Student: The target is cyanate hydratase from Escherichia coli: MIQSQINRNIRLDLADAILLSKAKKDLSFAEIADGTGLAEAFVTAALLGQQALPADAARLVGAKLDLDEDSILLLQMIPLRGCIDDRIPTDPTMYRFYEMLQVYGTTLKALVHEKFGDGIISAINFKLDVKKVADPEGGERAVITLDGKYLPTKPF

The starting minibinder is: GPSEAEDEAMIAALIDLGMRALSRPFGEFTSAMFFIHDYAERNMPTPAAIRLFRRLLPRLIAVAEDPDATEVERFHAFSMILEAQDALEELEQ

This is the structural model for those sequences.
Amino acid sequence: MIQSQINRNIRLDLADAILLSKAKKDLSFAEIADGTGLAEAFVTAALLGQQALPADAARLVGAKLDLDEDSILLLQMIPLRGCIDDRIPTDPTMYRFYEMLQVYGTTLKALVHEKFGDGIISAINFKLDVKKVADPEGGERAVITLDGKYLPTKPF
Amino acid sequence: GPSEAEDEAMIAALIDLGMRALSRPFGEFTSAMFFIHDYAERNMPTPAAIRLFRRLLPRLIAVAEDPDATEVERFHAFSMILEAQDALEELEQ
């Protein structure tokens, strides 16, 4: 039987312990996710307390991070979701996503509705990917893919 | 049987969770919506999950059509309706 998280702090404490273990072992999120059959972003979200892992994936991740059995069980629990409160965060990285939506949010809406019609992009039937590519003028660019099933508005 | 009674009790609890979440802040609403879909996918036999969403949908539609509902409630109901419809389409195939 799959268990549900009762206390948000338990998964946040686990996330801190996981990040410390990851740093000590010099593991990337990609290396931790390798072999699970799950996307890197999904496994990372679970390590940070926002998703539940299937049992086999939790055991594999736990072995790589030397987690105890209680921690492996916690990784399988449906978490209390929410990684930010309702205020705009002051963290520079997270704040920049809010700035992108401030400038481009209405553009995204206009383009999506023109291409797909009235509706929304699913946040549940959804995939996330982050990759690094070379910048033509030096350095790198972050390419972030938000891949959600389109849910058309239907008469009801 | 006993497991059928457990399914019915859980359906009622999940519907109550979803309906109460409609008036809650964005984070609480989001968490409730994800939880309902996770639980249905991972913990419920397909017939029970179908009953959950079939019973939840008319409740959500009533809120979306209610002129006295707040903008937040109508927006949250709209979002849950579309996700529930998608879940049903997948479950009924």
């Amino acid at each position: 039987m799959i268990q549900s998280q009762i206390n948000r702090n338990i998964r946040l404490d686990l996330a801190d312990a996981i990040l410390l273990s990851k740093a000590k072992k010099d593991l990337s999120f990609a290396e931790i996710a390798d072999g699970t059959g799950l996307a890197e972003a999904f496994v990372t979200a679970a390590l940070l307390g926002q998703q539940a892992l299937p049992a086999d994936a939790a055991r594999l991740v736990g072995a790589k991070l030397d987690l105890d059995e209680d921690s492996i069980l916690l990784l399988q629990m449906i978490p209390l979701r929410g990684c930010i409160d309702d205020r705009i965060p002051t963290d520079p990285t997270m704040y920049r996503f809010y700035e992108m939506l401030q400038v481009y949010g209405t553009t995204l809406k206009a383009l999506v509705h023109e291409k797909f019609g009235d509706g929304i992009i699913s946040a549940i039937n959804f995939k996330l990917d982050v990759k690094k590519v070379a910048d033509p003028e030096g350095g790198e660019r972050a390419v972030i893919t938000l891949d959600g099933k389109y849910l058309p508005t239907k008469p009801f | 049987g006993p497991s059928e009674a457990e399914d019915e009790a859980m359906i009622a609890a999940l519907i109550d969770l979803g309906m109460r979440a409609l008036s809650r802040p964005f984070g609480e609403f989001t968490s409730a919506m994800f939880f309902i879909h996770d639980y249905a996918e991972r913990n419920m036999p397909t017939p029970a999950a179908i009953r959950l969403f079939r019973r939840l949908l008319p409740r959500l539609i009533a809120v979306a059509e209610d002129p006295d509902a707040t903008e937040v409630e109508r927006f949250h109901a709209f979002s849950m309706i579309l996700e529930a419809q998608d879940a049903l389409e997948e479950l009924e195939q």

Tutor: All the structures and binding outcomes here are computed predictions, not measurements.

Student: The first step mutates the binder's Phe34 to Val, in helix 2. What does the phenylalanine touch?

Tutor: The starting design has no reliable placement on the target, so its contacts are unknown. The mutant is predicted to bind more weakly. It cannot be placed either, which leaves the cause open.

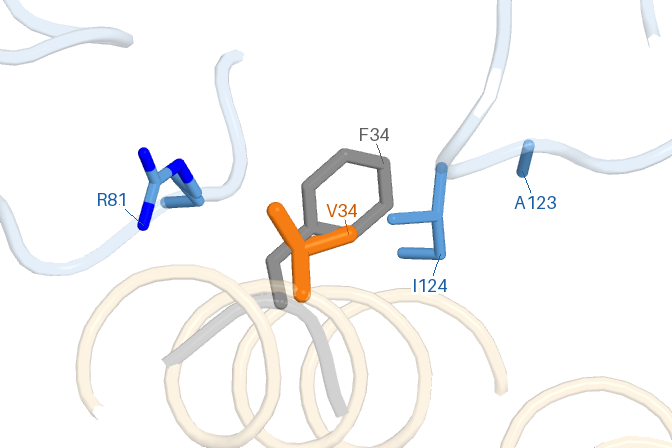
Phe34 to Val near target Arg81, Ala123 and Ile124, with the old side chain gray, the new one orange and target residues blue. Dashes in these pictures mark polar contacts in a single prediction; only those that persist from model to model count as bonds in the text.

Student: What about Glu65 to Ile in helix 3, with Asp86 to Ile and Glu89 to Asp in helix 4?

Tutor: Together they are expected to reduce affinity, so the start remains our template, the design each step builds on. Two negative charges are removed, but no dependable contacts explain the result.

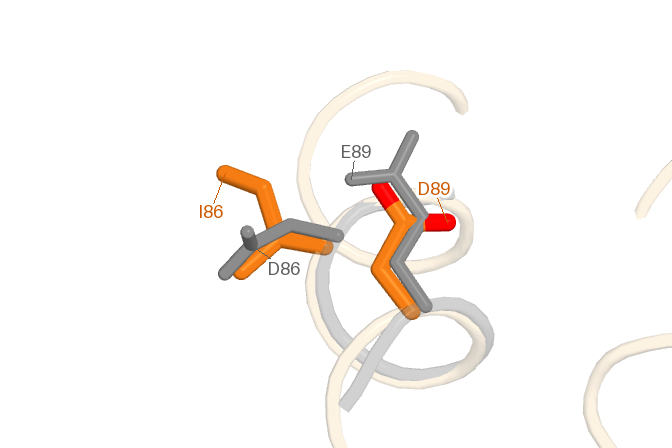
Asp86 to Ile and Glu89 to Asp, with the old binder overlaid on the new pose and no target residue close enough to draw.

Student: And Ala9 to Glu, His37 to Phe and Ile81 to Val, in helices 1, 2 and 4?

Tutor: That set is predicted to destabilize the complex. The binder's position stays uncertain, and no single mutation can be blamed.

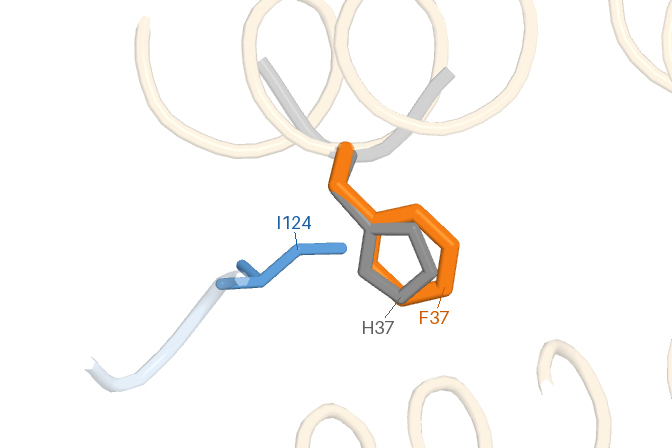
His37 to Phe beside target Ile124.

Student: How does Gln85 to Arg, in helix 4, fare?

Tutor: Predicted affinity is essentially unchanged. The longer, positive side chain does not settle the binder into a clear pose, and the template keeps glutamine.

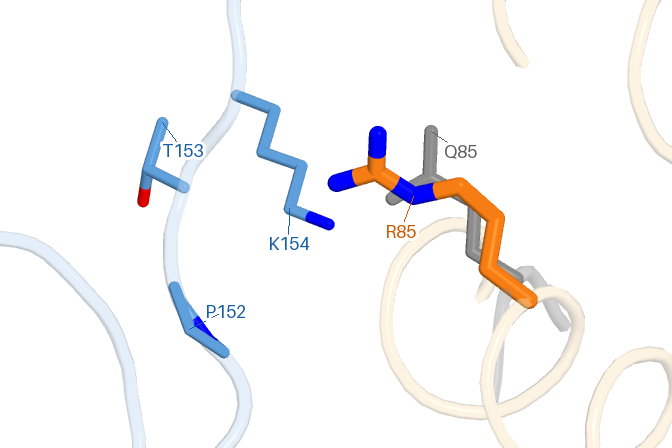
Gln85 to Arg near target Pro152, Thr153 and Lys154.

Student: Next come Phe35 to Tyr, Ala64 to Leu and Arg74 to Phe, in helices 2, 3 and 4.

Tutor: This variant is predicted to bind more weakly. It adds a hydroxyl and hydrophobic bulk, but without a trustworthy pose I cannot say which matters.

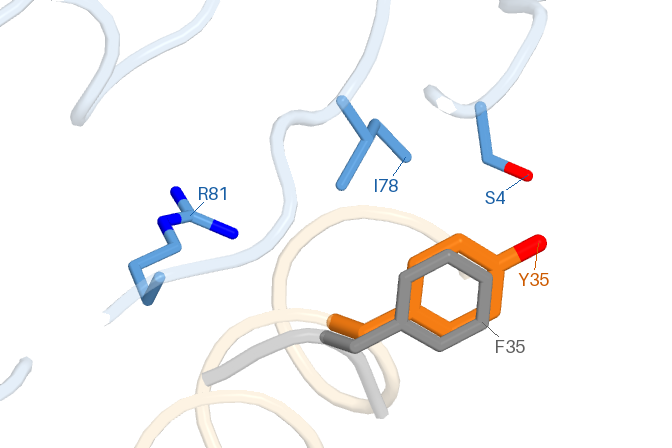
Phe35 to Tyr near target Ser4, Ile78 and Arg81.

Student: What of Ser79 to Ile and Glu83 to Phe, both in helix 4?

Tutor: The pair is expected to reduce affinity. Two polar side chains a helical turn apart become hydrophobic, though the placement is again too uncertain to supply a reason.

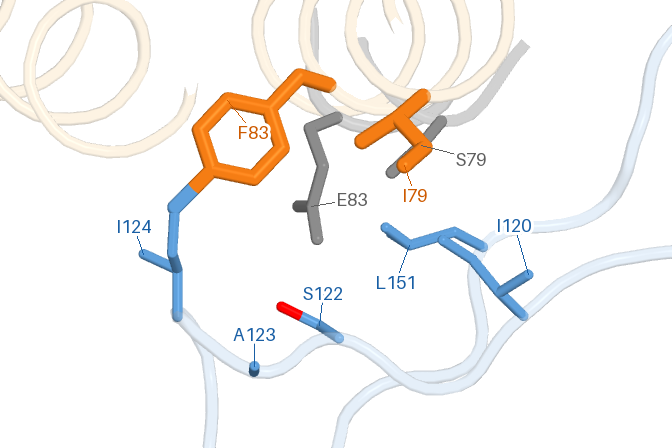
Ser79 to Ile and Glu83 to Phe with target Ile120, Ser122, Ala123, Ile124 and Leu151.

Student: And Ser79 to Val?

Tutor: It is predicted to bind more tightly and becomes the template. The binder now adopts a credible pose, with Val79 just grazing target Ile120. A small branched side chain may suit that hydrophobic neighbor, although so light a contact hardly explains the whole gain.

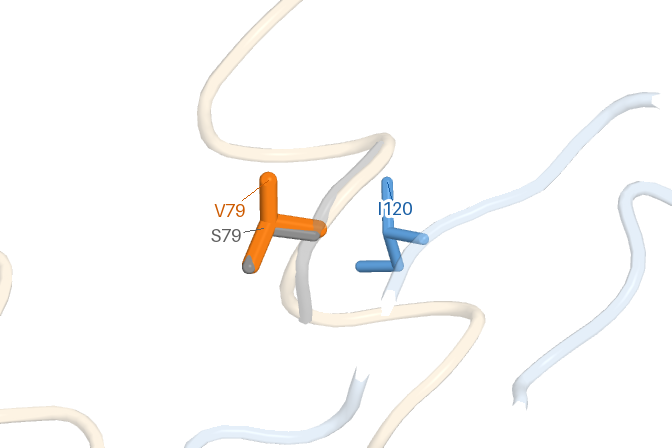
Ser79 to Val beside target Ile120.

Student: What happens with Ser31 to Trp and Asn43 to Phe in helix 2, plus Ala64 to Ile?

Tutor: In the template, Ser31 rests against target Arg81 and hydrogen-bonds to its backbone, Asn43 brushes target Ile78, and Ala64 lies against target Phe156. The mutations are predicted to destabilize the complex greatly, and the defined pose is lost. All three add bulk, so crowding is plausible, as is loss of the serine's bond.

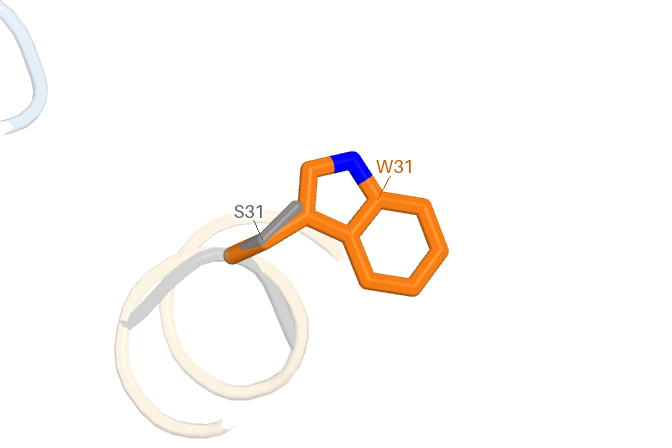
Ser31 to Trp, with the old binder overlaid on the new pose and no target residue near enough to show.

Student: Val79 grazes target Ile120. What does Val79 to Thr do?

Tutor: Expected affinity is about the same, and valine stays. Threonine makes the same light touch, suggesting that their shared shape matters more than polarity. Elsewhere, binder Leu17 and Arg20 pick up contacts with the target's N-terminus, while binder Asp86 loses a hydrogen bond to target Asn125.

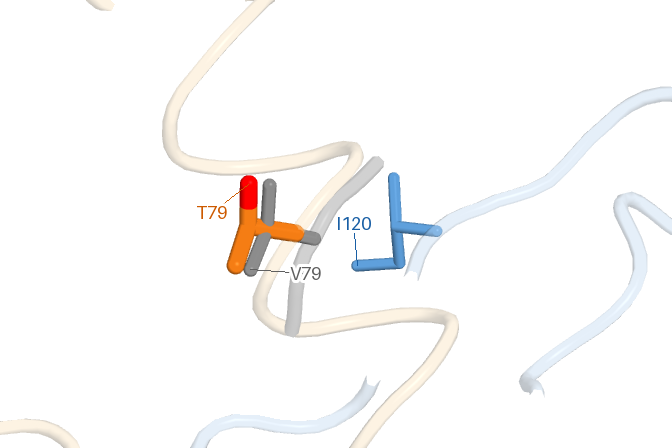
Val79 to Thr beside target Ile120.

Student: How about Pro25 to Gly, in a loop, with Asp38 to Trp in helix 2?

Tutor: Pro25 skims target Asp86, while Asp38 sits against target Ile78 and forms a salt bridge with target Arg81. The variant is predicted to bind far more weakly, with no reliable pose. Tryptophan cannot replace that charge pair, and glycine may loosen the loop; either could contribute.

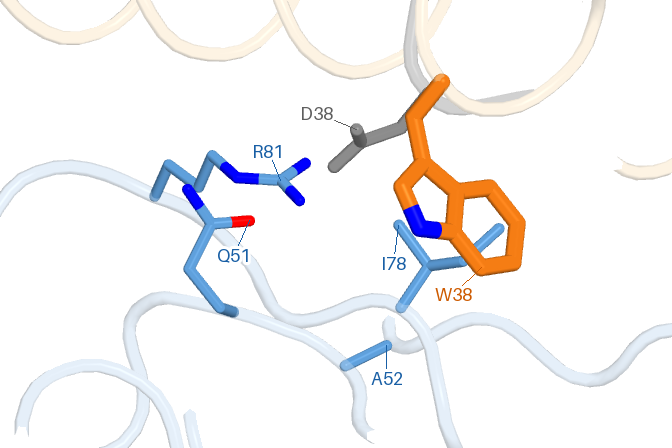
Asp38 to Trp among target Gln51, Ala52, Ile78 and Arg81.

Student: And Asp38 to Tyr, Arg42 to Asp and Glu89 to Asp?

Tutor: Asp38 pairs with target Arg81, and Glu89 with target Lys149. Arg42, in helix 2, leans on target Ala52 and hydrogen-bonds to the target backbone at Ala52, Leu53 and Gln76. The combination is expected to reduce affinity sharply. No clear pose survives, perhaps because tyrosine lacks the charge, Asp42 cannot donate those bonds, and Asp89 has less reach.

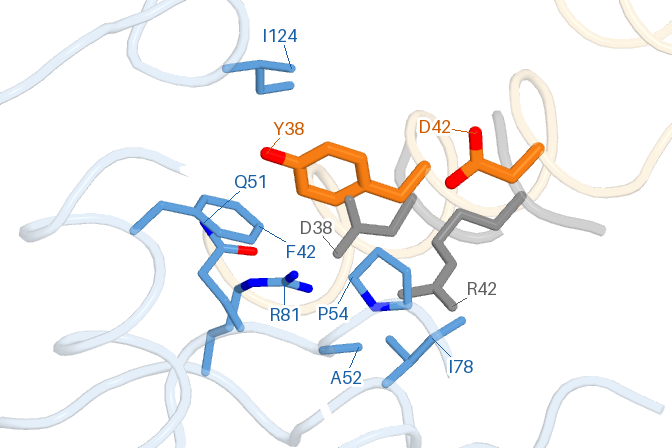
Asp38 to Tyr and Arg42 to Asp near target Gln51, Ala52, Pro54, Ile78 and Arg81.

Student: What about Ile81 to Val together with Gln85 to Arg?

Tutor: Ile81 contacts target Phe156, and Gln85 only just reaches target Lys154. The pair is predicted to stabilize the complex, and both join the template. Val81 still meets target Phe156, while Arg85 lies along target Lys154 and hydrogen-bonds to the backbone of target Pro152. The binder gives up Ala64's contact and Glu89's salt bridge.

The new hydrogen bond may help, but arginine alone made no evident difference in the starting design, so the gain may depend on Val81 or on having Val79 in place.

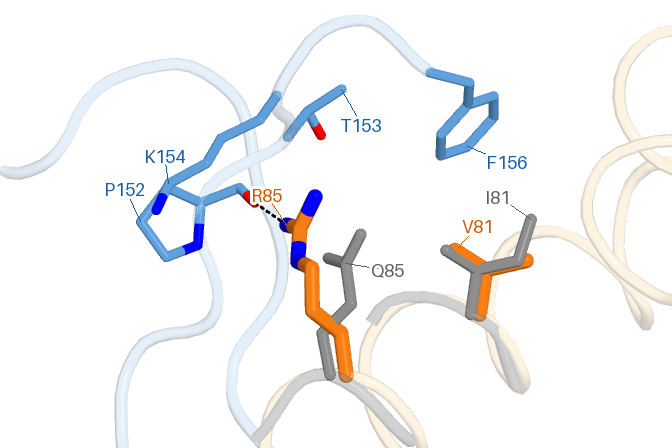
Ile81 to Val and Gln85 to Arg with target Pro152, Thr153, Lys154 and Phe156.

Student: What follows from Arg42 to Asp with Val79 to Ser?

Tutor: Here Arg42 touches target Ile2 and Ala52 and bonds to the target backbone at Ala52 and Leu53; Val79 still grazes target Ile120. The mutant is predicted to bind much more weakly, and its placement becomes uncertain. Aspartate may sit poorly near backbone carbonyls, but serine also undoes an earlier gain, so the effects cannot be separated.

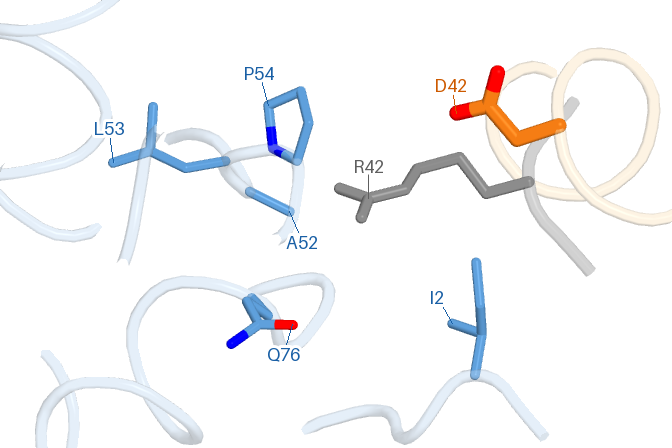
Arg42 to Asp near target Ile2, Ala52, Leu53, Pro54 and Gln76.

Student: And Asn43 to Glu?

Tutor: In this template Asn43 contacts target Ile2 and hydrogen-bonds to its backbone. Predicted binding hardly moves, so the template stands. Glu43 has no persistent partner. Binder Met10, Phe35 and Ala64 gain contacts while binder Arg42 and Phe78 lose some, and these shifts may roughly cancel.

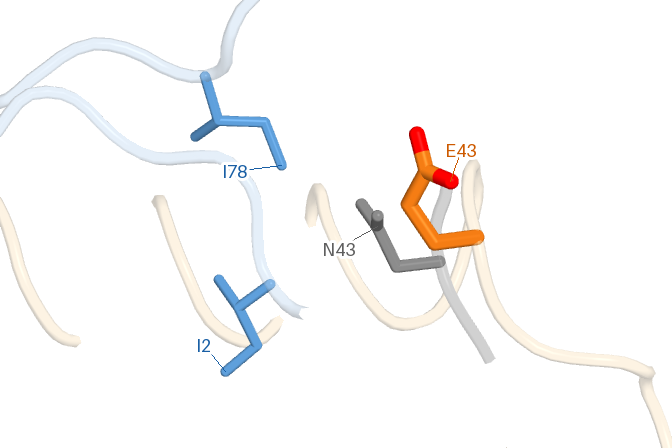
Asn43 to Glu near target Ile2 and Ile78.

Student: Suppose Asn43 to Glu comes with Phe35 to Glu and Glu65 to Lys.

Tutor: Besides Asn43's hold on target Ile2, Phe35 lies against target Ser4 and Ile78, and Glu65 against target Phe156. The trio is expected to enhance affinity and is carried forward. Glu35 still touches target Ile78, and Glu43 target Ile2. Lys65 keeps the contact with target Phe156 and adds a hydrogen bond to its backbone, while binder Ala64 and Phe78 also close in on it.

Phe156 ends the target chain, so lysine plausibly suits its terminal carboxylate better than glutamate does. Still, no variant isolates that mutation.

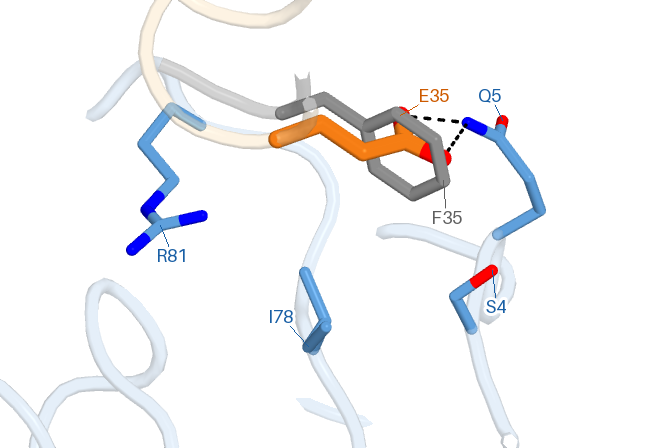
Phe35 to Glu near target Ser4, Gln5, Ile78 and Arg81.

Student: How do Ser31 to Gln, Val79 to Tyr and Glu83 to Met fare?

Tutor: Ser31 bonds to the backbone of target Arg81, and Val79 brushes target Ile120. Glu83 nestles among target Ser122, Ile124 and Leu151, hydrogen-bonding to that serine and the backbone of target Ala123. These mutations are predicted to destabilize the complex severely, leaving no credible pose. Methionine cannot reproduce glutamate's bonds, and the other two side chains may be too large.

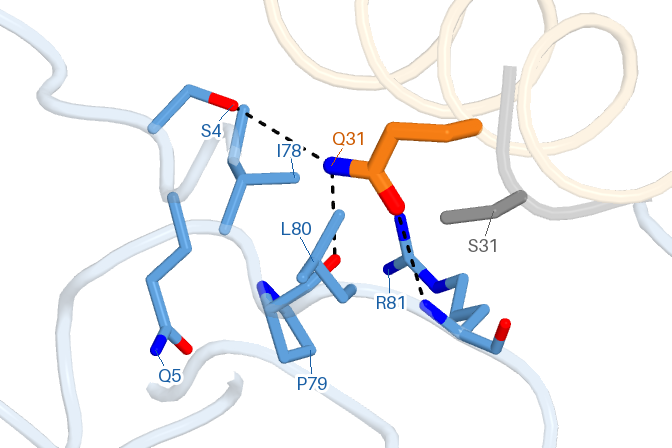
Ser31 to Gln near target Ile78, Pro79, Leu80 and Arg81.

Student: Binder Arg42 bonds to the backbone of target Ala52 and Leu53. What about Arg42 to Gln?

Tutor: It is expected to leave affinity much as it is, and arginine stays. Gln42 makes only a glancing contact with target Ala52, but hydrogen bonds appear between the backbone of binder Gly27 and target Asp86, and between binder Glu35 and target Ser4. Arginine's bonds thus seem replaceable. If aspartate is harmful here, its charge or shortness may be why.

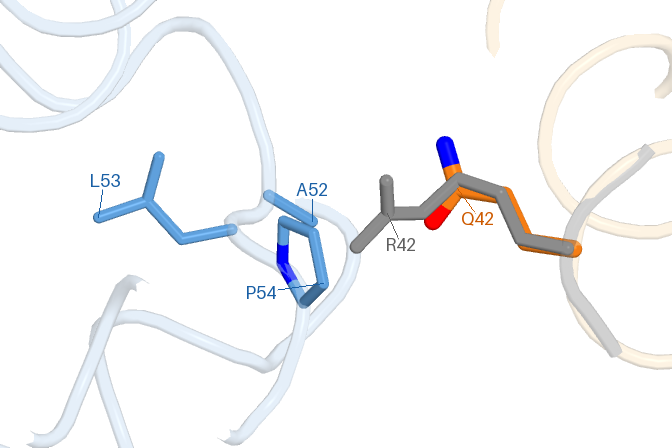
Arg42 to Gln beside target Ala52, Leu53 and Pro54.

Student: And Phe34 to Val with Arg85 to Trp?

Tutor: Phe34 presses against target Arg81, Ala123 and Ile124, and Arg85 bonds to the backbone of target Pro152. This variant is predicted to bind far more weakly and cannot be placed reliably. Valine probably underfills the ring's space, consistent with its weaker predicted binding in the first step, and tryptophan may forfeit the backbone bond.

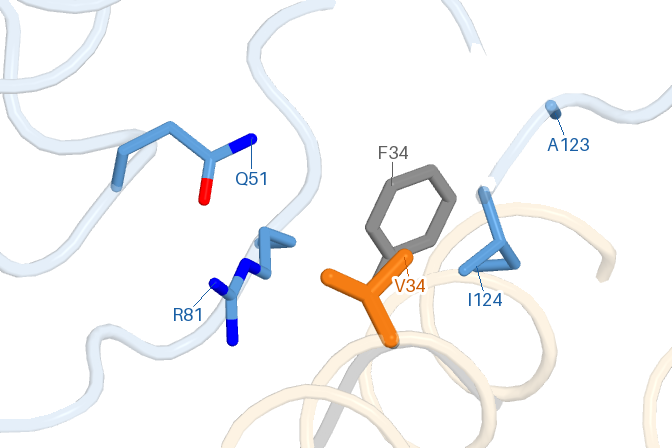
Phe34 to Val among target Gln51, Arg81, Ala123 and Ile124.

Student: Which design comes out best overall?

Tutor: The template carrying Phe35 to Glu, Asn43 to Glu, Glu65 to Lys, Ser79 to Val, Ile81 to Val and Gln85 to Arg: GPSEAEDEAMIAALIDLGMRALSRPFGEFTSAMFEIHDYAEREMPTPAAIRLFRRLLPRLIAVAKDPDATEVERFHAFVMVLEARDALEELEQ

It is predicted to bind far more tightly than the start, with moderate confidence in the modeled interface.

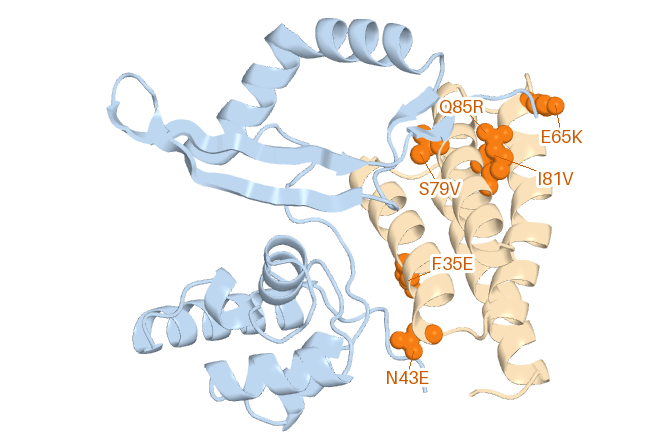
The final complex, with the target pale blue, the binder pale orange and side chains that differ from the start as orange spheres.

Student: So what does this target want from a binder?

Tutor: On binder helix 2, the predictions favor a small hydrogen-bonding Ser31, an aromatic Phe34 and an acidic Asp38 around target Arg81, with Glu35 and Tyr39 against target Ile78. Position 42 accepts arginine or glutamine, and 43 asparagine or glutamate.

Around target Phe156, they favor nonpolar packing from binder Ile61, Ala64, Phe78 and Val81, with Lys65 and Arg85 donating hydrogen bonds to the backbone of the target's tail. Along helix 4, they favor valine or threonine at 79, a hydrophobic Leu82 against target Ile120 and Leu151, Glu83 bonding to target Ser122, and acidic Asp86 and Glu90 pairing with target Lys149.

They argue most directly against valine at binder position 34 and serine at 79. Bulky replacements at 31 or 38, aspartate at 42 and hydrophobic residues at 83 also look best avoided, though that evidence comes only from combined mutations.